A phenylalanine on a β-strand, in a site rich in arginines, marked the binding surface on this actinomycete elongation factor Tu, a protein that delivers aminoacyl-tRNA to the ribosome. The binder was an antibody Fv. All structures and binding effects described here were computed, not measured in a laboratory.

Target sequence: MGFFRKSEARDAPASKPGTPFTFRVDDMFTITGRGRVFTGVVESGEVVIGTSAALVLDDRVLPGRVARIEARRRKSQTLRSGETGGVFLDGITTEDLPLRHSDGDMRVDVTALKGALIRSSD

Starting Fv: VH: EVKLVESGGGLVQPGGSRKLSCAASGFTFDDYYMAWVRQAPGKGPEWVAFIPWDDDDIYYADTVTGRFTISRENAKNTLYLEMSSLRSEDTAMYYCARAMYDGWYPGGLDYWGQGTSVTVSS VL: DVVMTQTPLSLPVSLGDQASISCRSSQSLVNEDGNTDLHWYLQKPGQSPKLLIYKASNRFSGVPDRFSGSGSGTDFTLKISRVEAEDLGVYFCSQSIELPITFGGGTKLEIK

The predicted pose of the binder on its target:
């Protein structure tokens, strides 16, 4: 029986995370009632709800968790290589993201997010 | 041409029930959030409910929560509003509206039907 | 709830005049993604509302260029450069930054 948390005498279902993935961010939107979505395309692997993942920026790595996936305007459990869609990450706040001043307000610098990666994390 | 046609209004006694329908045509109904908005005579519009394309996260105004149910039949291009426990303050013109899709997320209400009148009177 | 306040309540004009309608919100309508979630509608007599301007300044399809929207944060203006008879009616602003979606009480554009 597996050692991974095998104190409960079970195969450690989390001993091997889901398929590694890389999702390239093209844009970000905040949807009223739903929250922040990173839109783009899966470059490799498969994005799966519940997976630990990180938003990788030029100057930092922000840990999170895939909370929701939308594809073709529908909730989905996964997003596969080559597909476009939206990924919602838990664990990232506005203050974690690149910010800029505009007209006296601080808001997300969405330009700095273009080309960032969301990757499965260990 | 986008068309939205509401029906099912009329005179109802307090405590009564009514089901409104909205027939949609001229666009891919499944791809849009839909809304009900009502307008009492001489007043501004009041949003009643939103329903996403996947009906997973339905949203209601506090003034109708628990009494009204929004639903949709995508195969029939039809939006519904079931109203129960009706009160005099529910008297209004009821409009079916389509949420604008500008890029990824819904925005303003870009097309409205002509409305169907509901009058709640003892 | 976000309160939307419009002024004036009534705006009498002569045809060909410029008109300006003000809308104020009780909180900023600038979303974290940089969009301003403020929209303008016209309701002509006996008709349902029609979208004119979305996200503060973008004209909806088919809307004449004499309509323009401006403003940011909490203060917004709709301008009509040369009023025509078909522009008469009640103008509403609306916010979509948070639920519940809310509307202003309206500004009636009418002939002097």
């Amino acid at each position: 029986m597996g050692f991974f948390r095998k104190s409960e005498a079970r195969d450690a279902p989390a001993s091997k995370p889901g398929t590694p993935f890389t999702f390239r961010v093209d844009d970000m939107f905040t949807i009223t009632g739903r929250g922040r979505v990173f839109t783009g395309v899966v470059e490799s692997g498969e994005v799966v709800i519940g997976t630990s993942a990180a938003l990788v920026l030029d100057d930092r790595v922000l840990p999170g968790r895939v909370a929701r996936i939308e594809a073709r305007r529908r909730k989905s459990q996964t997003l596969r290589s080559g597909e476009t869609g939206g990924v919602f990450l838990d664990g990232i706040t506005t203050e974690d993201l690149p910010l800029r001043h505009s007209d006296g307000d601080m808001r997300v610098d969405v330009t700095a997010l273009k080309g960032a990666l969301i990757r499965s994390s260990d | 041409e986008v068309k939205l046609v509401e029906s099912g209004g009329g005179l109802v006694q307090p405590g009564g029930s009514r089901k409104l329908s909205c027939a949609a045509s001229g666009f891919t109904f499944d791809d849009y959030y839909m809304a009900w908005v009502r307008q009492a005579p001489g007043k501004g519009p009041e949003w009643v409910a939103f329903i996403p394309w996947d009906d997973d996260d339905i949203y209601y105004a506090d003034t109708v929560t628990g009494r009204f149910t929004i639903s949709r039949e995508n195969a029939k291009n039809t939006l519904y509003l079931e109203m129960s426990s009706l009160r005099s303050e529910d008297t209004a013109m009821y409009y079916c509206a389509r949420a604008m899709y500008d890029g990824w997320y819904p925005g303003g209400l870009d097309y409205w039907g002509q409305g169907t009148s509901v009058t709640v009177s003892s | 709830d976000v309160v939307m306040t419009q002024t004036p309540l009534s705006l009498p004009v002569s045809l060909g005049d410029q008109a300006s309608i003000s809308c104020r919100s009780s909180q900023s309508l600038v979303n974290e993604d940089g969009n301003t979630d403020l929209h303008w509608y016209l309701q002509k007599p006996g008709q349902s509302p029609k979208l004119l301007i979305y996200k503060a300044s973008n004209r909806f399809s088919g809307v004449p260029d004499r309509f323009s929207g401006s403003g940011s944060g909490t203060d917004f203006t709709l301008k009509i450069s040369r009023v025509e008879a078909e522009d008469l009616g009640v103008y509403f602003c609306s916010q979509s930054i948070e639920l519940p979606i809310t509307f202003g009480g309206g500004t009636k554009l009418e002939i002097k």

Binder residues carry H: or L: for the heavy or light chain and are numbered sequentially along each; target residues have no prefix. Initially, heavy-chain aspartates faced R34, R68, R73, R74 and K75, while H:W104 lay against F29 and its neighbours. The light chain followed the segment from M28 to T32. Each variant was compared with the parent sequence, the best design up to that point.

## L:D33S

L:D33S yielded a binder predicted to be equivalent to the parent sequence. This CDR-L1 aspartate had rested against M28 and F29 and hydrogen-bonded to the T30 backbone. Serine kept that bond and added another to T30, perhaps offsetting the loss of its M28 contact and of H:Y105's contact with F29.

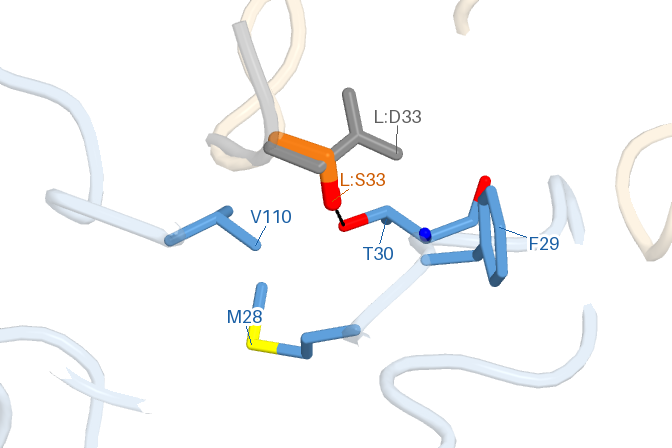
L:D33S beside M28, F29, T30 and V110, with the old side chain gray, the new one orange and target residues blue. Dashes in these pictures mark polar contacts in a single prediction; some don't hold up in repeat predictions, and the text doesn't count them.

## H:P52L/H:Y101R

The H:P52L/H:Y101R variant was expected to bind about as well as its parent. In CDR-H2, leucine lay against R34 as proline had. In CDR-H3, arginine preserved the tyrosine's contact with R73, although it brought two positive charges together.

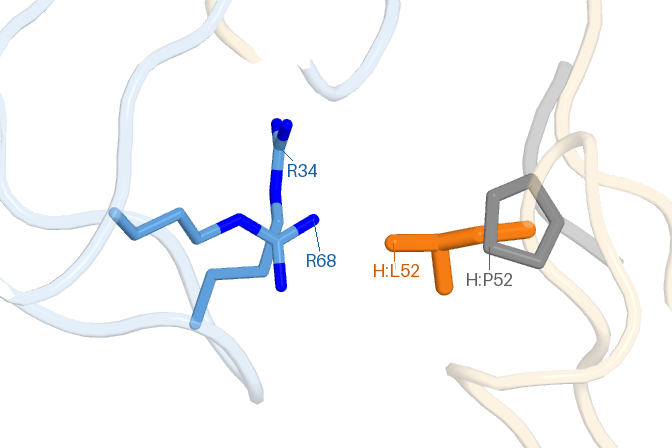
H:P52L with R34 and R68.

## L:N31Y

The prediction for L:N31Y was reduced binding. Asparagine had hydrogen-bonded to the T30 backbone. Tyrosine still touched T30 but bonded to T32 instead, suggesting that the compact amide suited this stretch of backbone better.

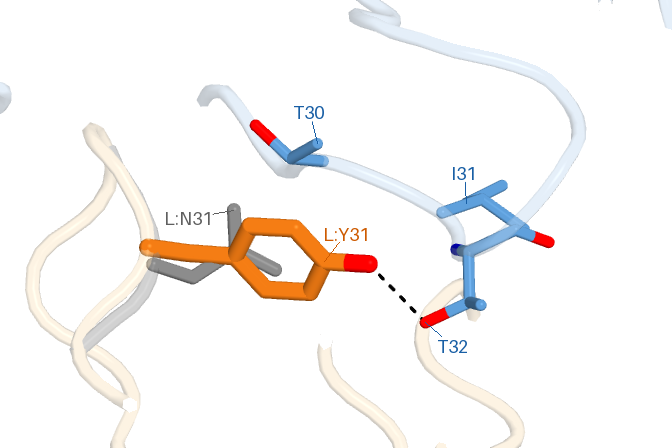
L:N31Y with T30, I31 and T32.

## L:G34F

L:G34F brought a computed loss in affinity. The glycine backbone had hydrogen-bonded to R107. Phenylalanine spread over R100, S102, R107 and V108, while R107 bonded to the L:V30 backbone instead. The ring may have disturbed a loop shape that glycine allowed.

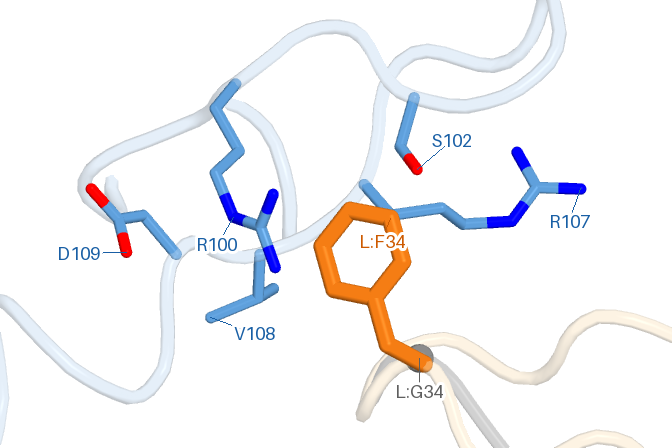
L:G34F with R100, S102, R107, V108 and D109.

## L:N35D

Set against the parent sequence, L:N35D was inferior in predicted binding. Asparagine had only grazed F29, and aspartate made no lasting contact, but L:E32 lost its hydrogen bond to T30. Another negative charge near L:E32 and L:D33 may have unsettled CDR-L1.

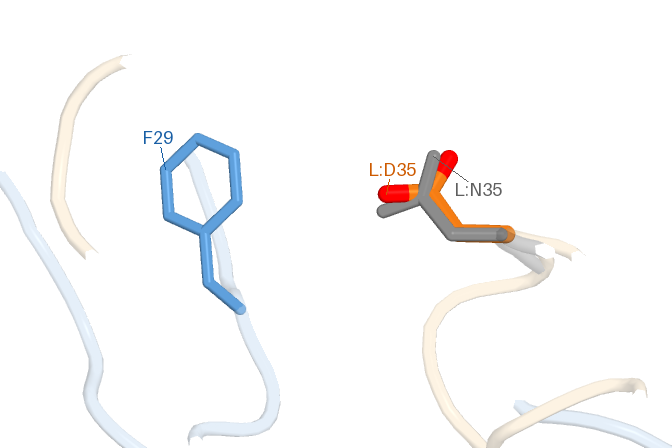
L:N35D near F29.

## L:N35Q

L:N35Q gave a binder modelled as equivalent to its parent. Glutamine also gave up the faint F29 contact, so the aspartate's penalty more plausibly came from its charge.

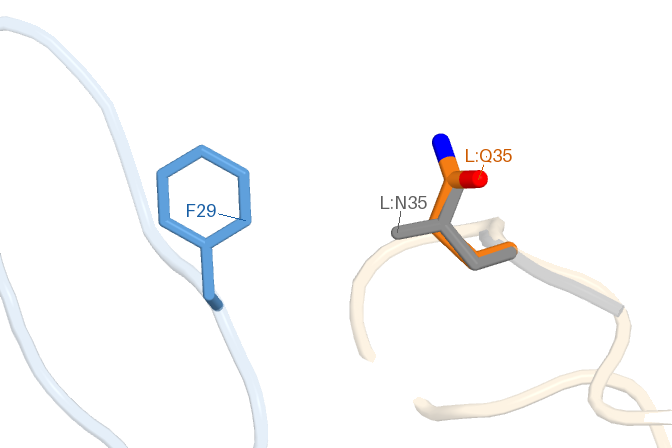
L:N35Q near F29.

## L:E98G

The L:E98G variant was predicted to bind about equally well. Glutamate and glycine alike merely brushed T32, so this CDR-L3 side chain appeared dispensable.

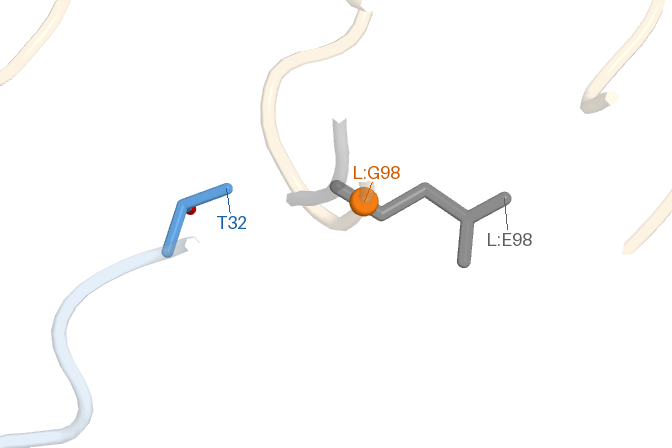
L:E98G near T32.

## H:Y33Q

H:Y33Q had no appreciable effect on computed binding. The CDR-H1 tyrosine had hydrogen-bonded to R34, which glutamine scarcely reached, and H:D57 lost its salt bridge to the same arginine. Neither interaction seemed essential.

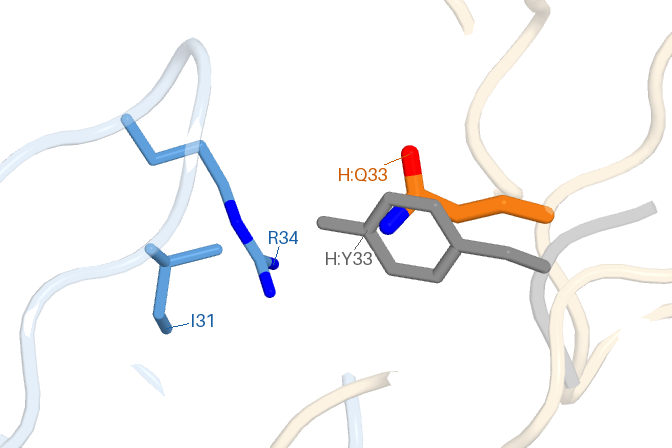
H:Y33Q with I31 and R34.

## H:Y105N

For H:Y105N, predicted affinity was essentially unchanged. The CDR-H3 ring had covered F29 and I31, whereas asparagine only skimmed T30. That hydrophobic contact apparently contributed little.

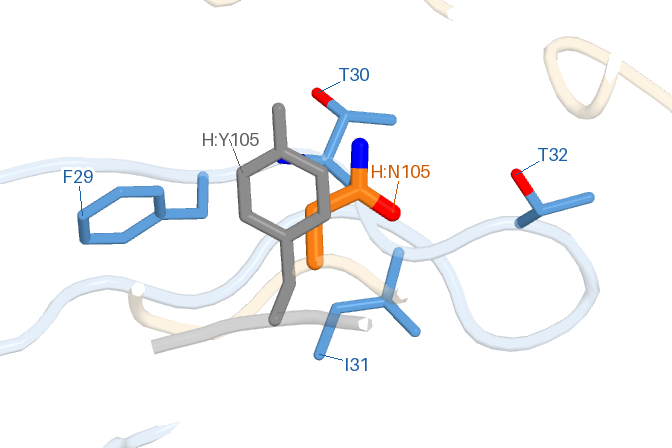
H:Y105N with F29, T30, I31 and T32.

## H:Y33L

In modelled binding, H:Y33L was indistinguishable from the parent sequence. Leucine could not hydrogen-bond to R34 and made no persistent target contact, again suggesting that the tyrosine was expendable.

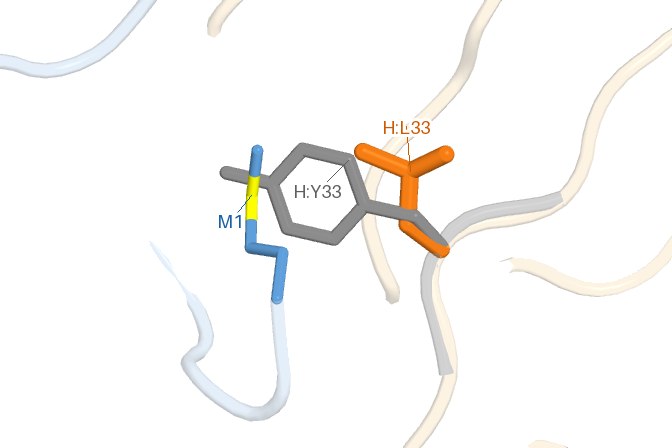
H:Y33L, with the old binder superimposed on the new pose and target residue M1 drawn.

## H:P106Q

H:P106Q yielded a binder predicted to be tighter, and it became the parent sequence. Both residues only grazed I31, so contacts did not explain the gain. Removing proline's backbone constraint may have let CDR-H3 settle more favorably.

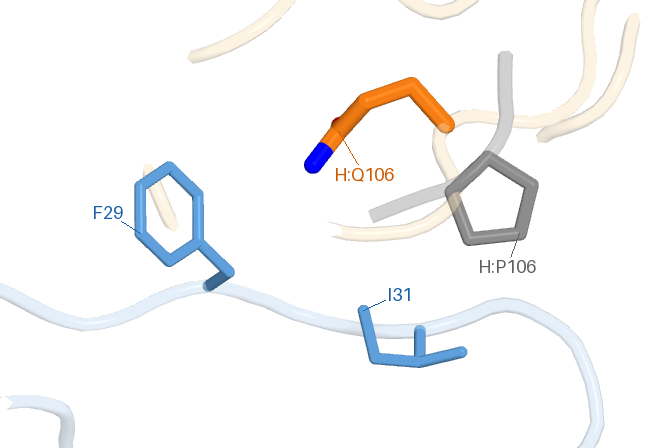
H:P106Q with F29 and I31.

## H:Y33T/L:L99F

The H:Y33T/L:L99F variant was expected to bind better, and both substitutions were carried forward. Threonine abandoned the R34 hydrogen bond, while phenylalanine extended the CDR-L3 contact from T32 to G33, where the absent side chain could leave room for a flat ring. H:W53 also reached K75, H:Q106 settled against I31, and L:N31 re-formed its bond to the T30 backbone. Neither substitution could be credited alone.

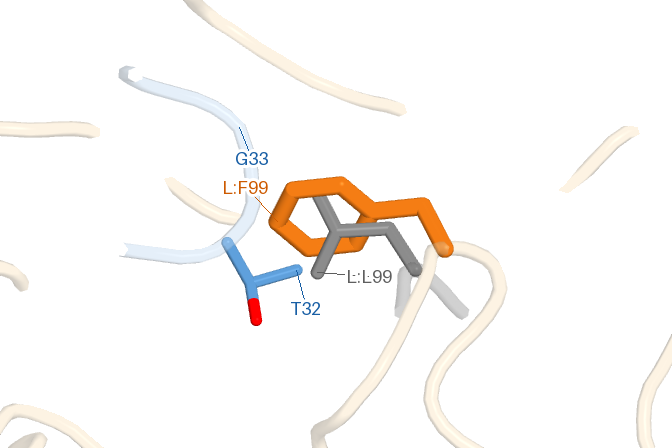
L:L99F with T32 and G33.

## H:Y101V/L:F99L

H:Y101V/L:F99L left predicted binding about the same, and the parent was retained. Valine maintained the R73 contact, while the restored leucine touched T32 but not G33. Unless valine compensated, the phenylalanine was not essential to the preceding gain.

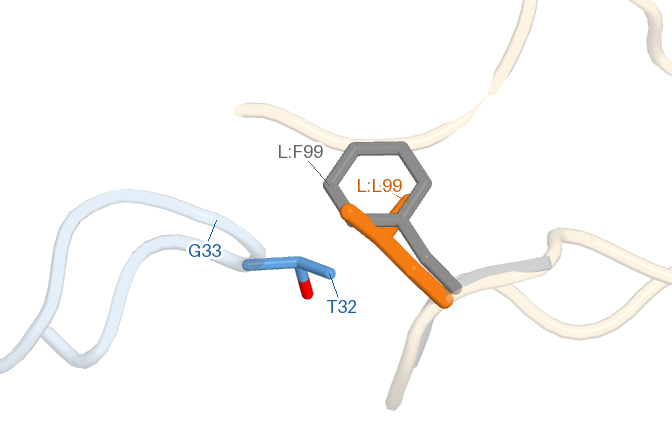
L:F99L with T32 and G33.

## H:D102E

H:D102E brought a computed gain in affinity and joined the parent sequence. Neither acid held a steady contact with the target, but H:Y105 regained contact with F29. Since that ring had earlier proved replaceable, the cause remained uncertain, though a subtle adjustment of CDR-H3 was plausible.

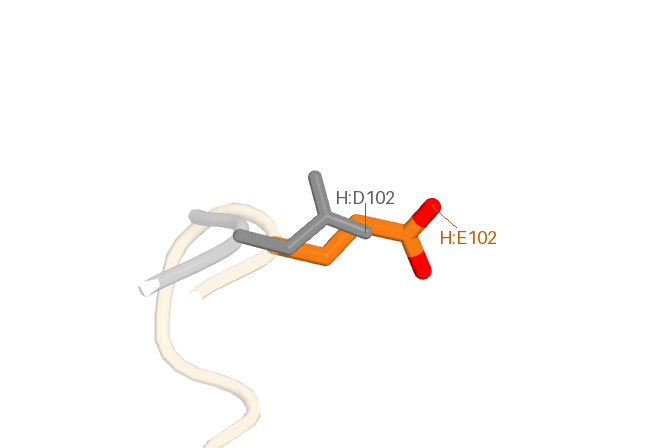
H:D102E, with no target residue close enough to be drawn.

## H:Y101D/L:S28R

Compared with the new parent, H:Y101D/L:S28R was inferior in predicted binding. Aspartate traded the ring's contact with R73 for a salt bridge, and the CDR-L1 arginine replaced serine's hydrogen bond to D105 with another. H:D57 also gained a bridge to R68. However, H:Y105 left F29, H:Q106 left I31, and L:N31 lost its T30 backbone bond. The exposed ion pairs may not have repaid this loosening along the strand.

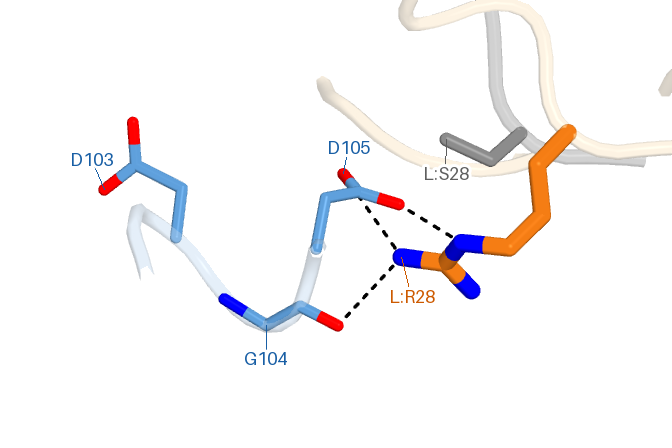
L:S28R with D103, G104 and D105.

## H:D56G/H:Y101S

H:D56G/H:Y101S gave a binder modelled as looser. Glycine removed CDR-H2 salt bridges to R68 and K75, and serine lost the R73 contact. H:D55 took up K75 and H:W53 reached R34, but the contacts of H:D54 with K75, H:D57 with R34 and H:Y105 with F29 disappeared. Either substitution could have been responsible.

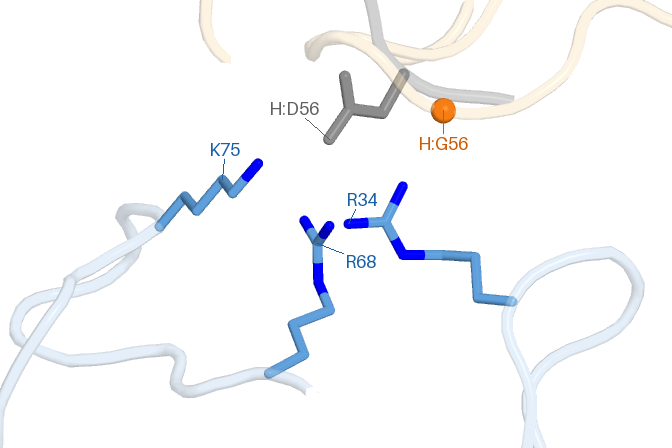
H:D56G with R34, R68 and K75.

## H:D54Q/L:E32Y

The H:D54Q/L:E32Y variant was predicted to bind about as well as its parent. Glutamine lost the aspartate's bridges to R34 and R68 and its contact with K75. Tyrosine kept the backbone bond to V108 and touched T94, but surrendered the R36 salt bridge, hydrogen bonds to T30 and T94, and contact with M28. H:D57 shifted its bridge from R34 to R68, displacing H:D56. The contacts did not explain why so many losses were tolerated.

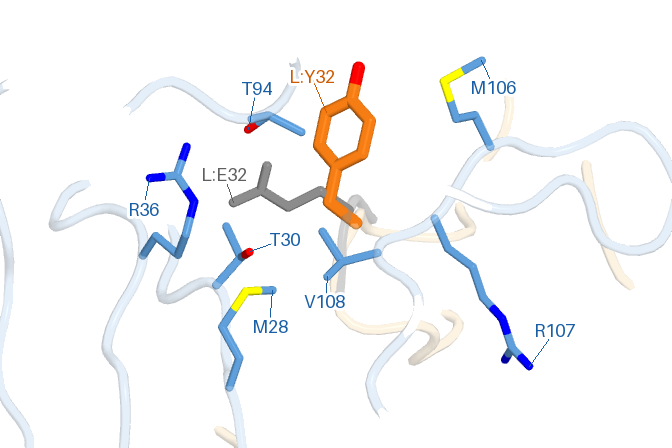
L:E32Y with M28, T30, R36, T94, M106, R107 and V108.

## The resulting design

The best design combined H:Y33T/H:D102E/H:P106Q with L:L99F. Its predicted binding was far better than that of the starting Fv, and its interface was modelled with confidence.

Final Fv: VH: EVKLVESGGGLVQPGGSRKLSCAASGFTFDDYTMAWVRQAPGKGPEWVAFIPWDDDDIYYADTVTGRFTISRENAKNTLYLEMSSLRSEDTAMYYCARAMYEGWYQGGLDYWGQGTSVTVSS VL: DVVMTQTPLSLPVSLGDQASISCRSSQSLVNEDGNTDLHWYLQKPGQSPKLLIYKASNRFSGVPDRFSGSGSGTDFTLKISRVEAEDLGVYFCSQSIEFPITFGGGTKLEIK

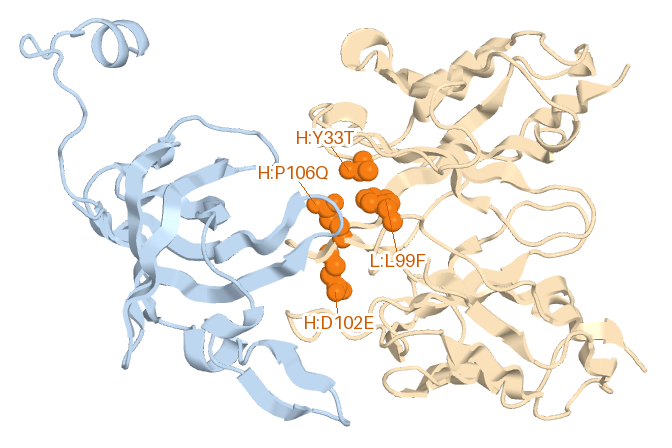
The final complex, with the target pale blue, the binder pale orange and side chains that differ from the start as orange spheres.

## What the target favored

The predictions favored an aromatic anchor, an acidic CDR-H2 and a closely fitted CDR-L1. H:W104 covered F29, V37, T39, E70, G85 and G86, while H:W53 lay along E70, R73, R74 and K75, although neither was varied. H:D54, H:D56 and H:D57 met the basic cluster of R34, R68 and K75, where not every salt bridge appeared necessary. At H:101, variants that kept a side chain resting against R73 held their ground, whereas those with aspartate or serine fell back, always alongside a second substitution.

In the light chain, the models favored asparagine at L:31 for the T30 backbone, glycine at L:34 beside R107 and a neutral amide at L:35. Leucine or phenylalanine at L:99 covered T32. The substitutions to avoid were aromatic bulk at L:31 or L:34 and an acid at L:35, and adding salt bridges offered no assurance of improvement. The two individually demonstrated gains in predicted affinity came from glutamine at H:106 and glutamate at H:102, both CDR-H3 positions with little direct target contact.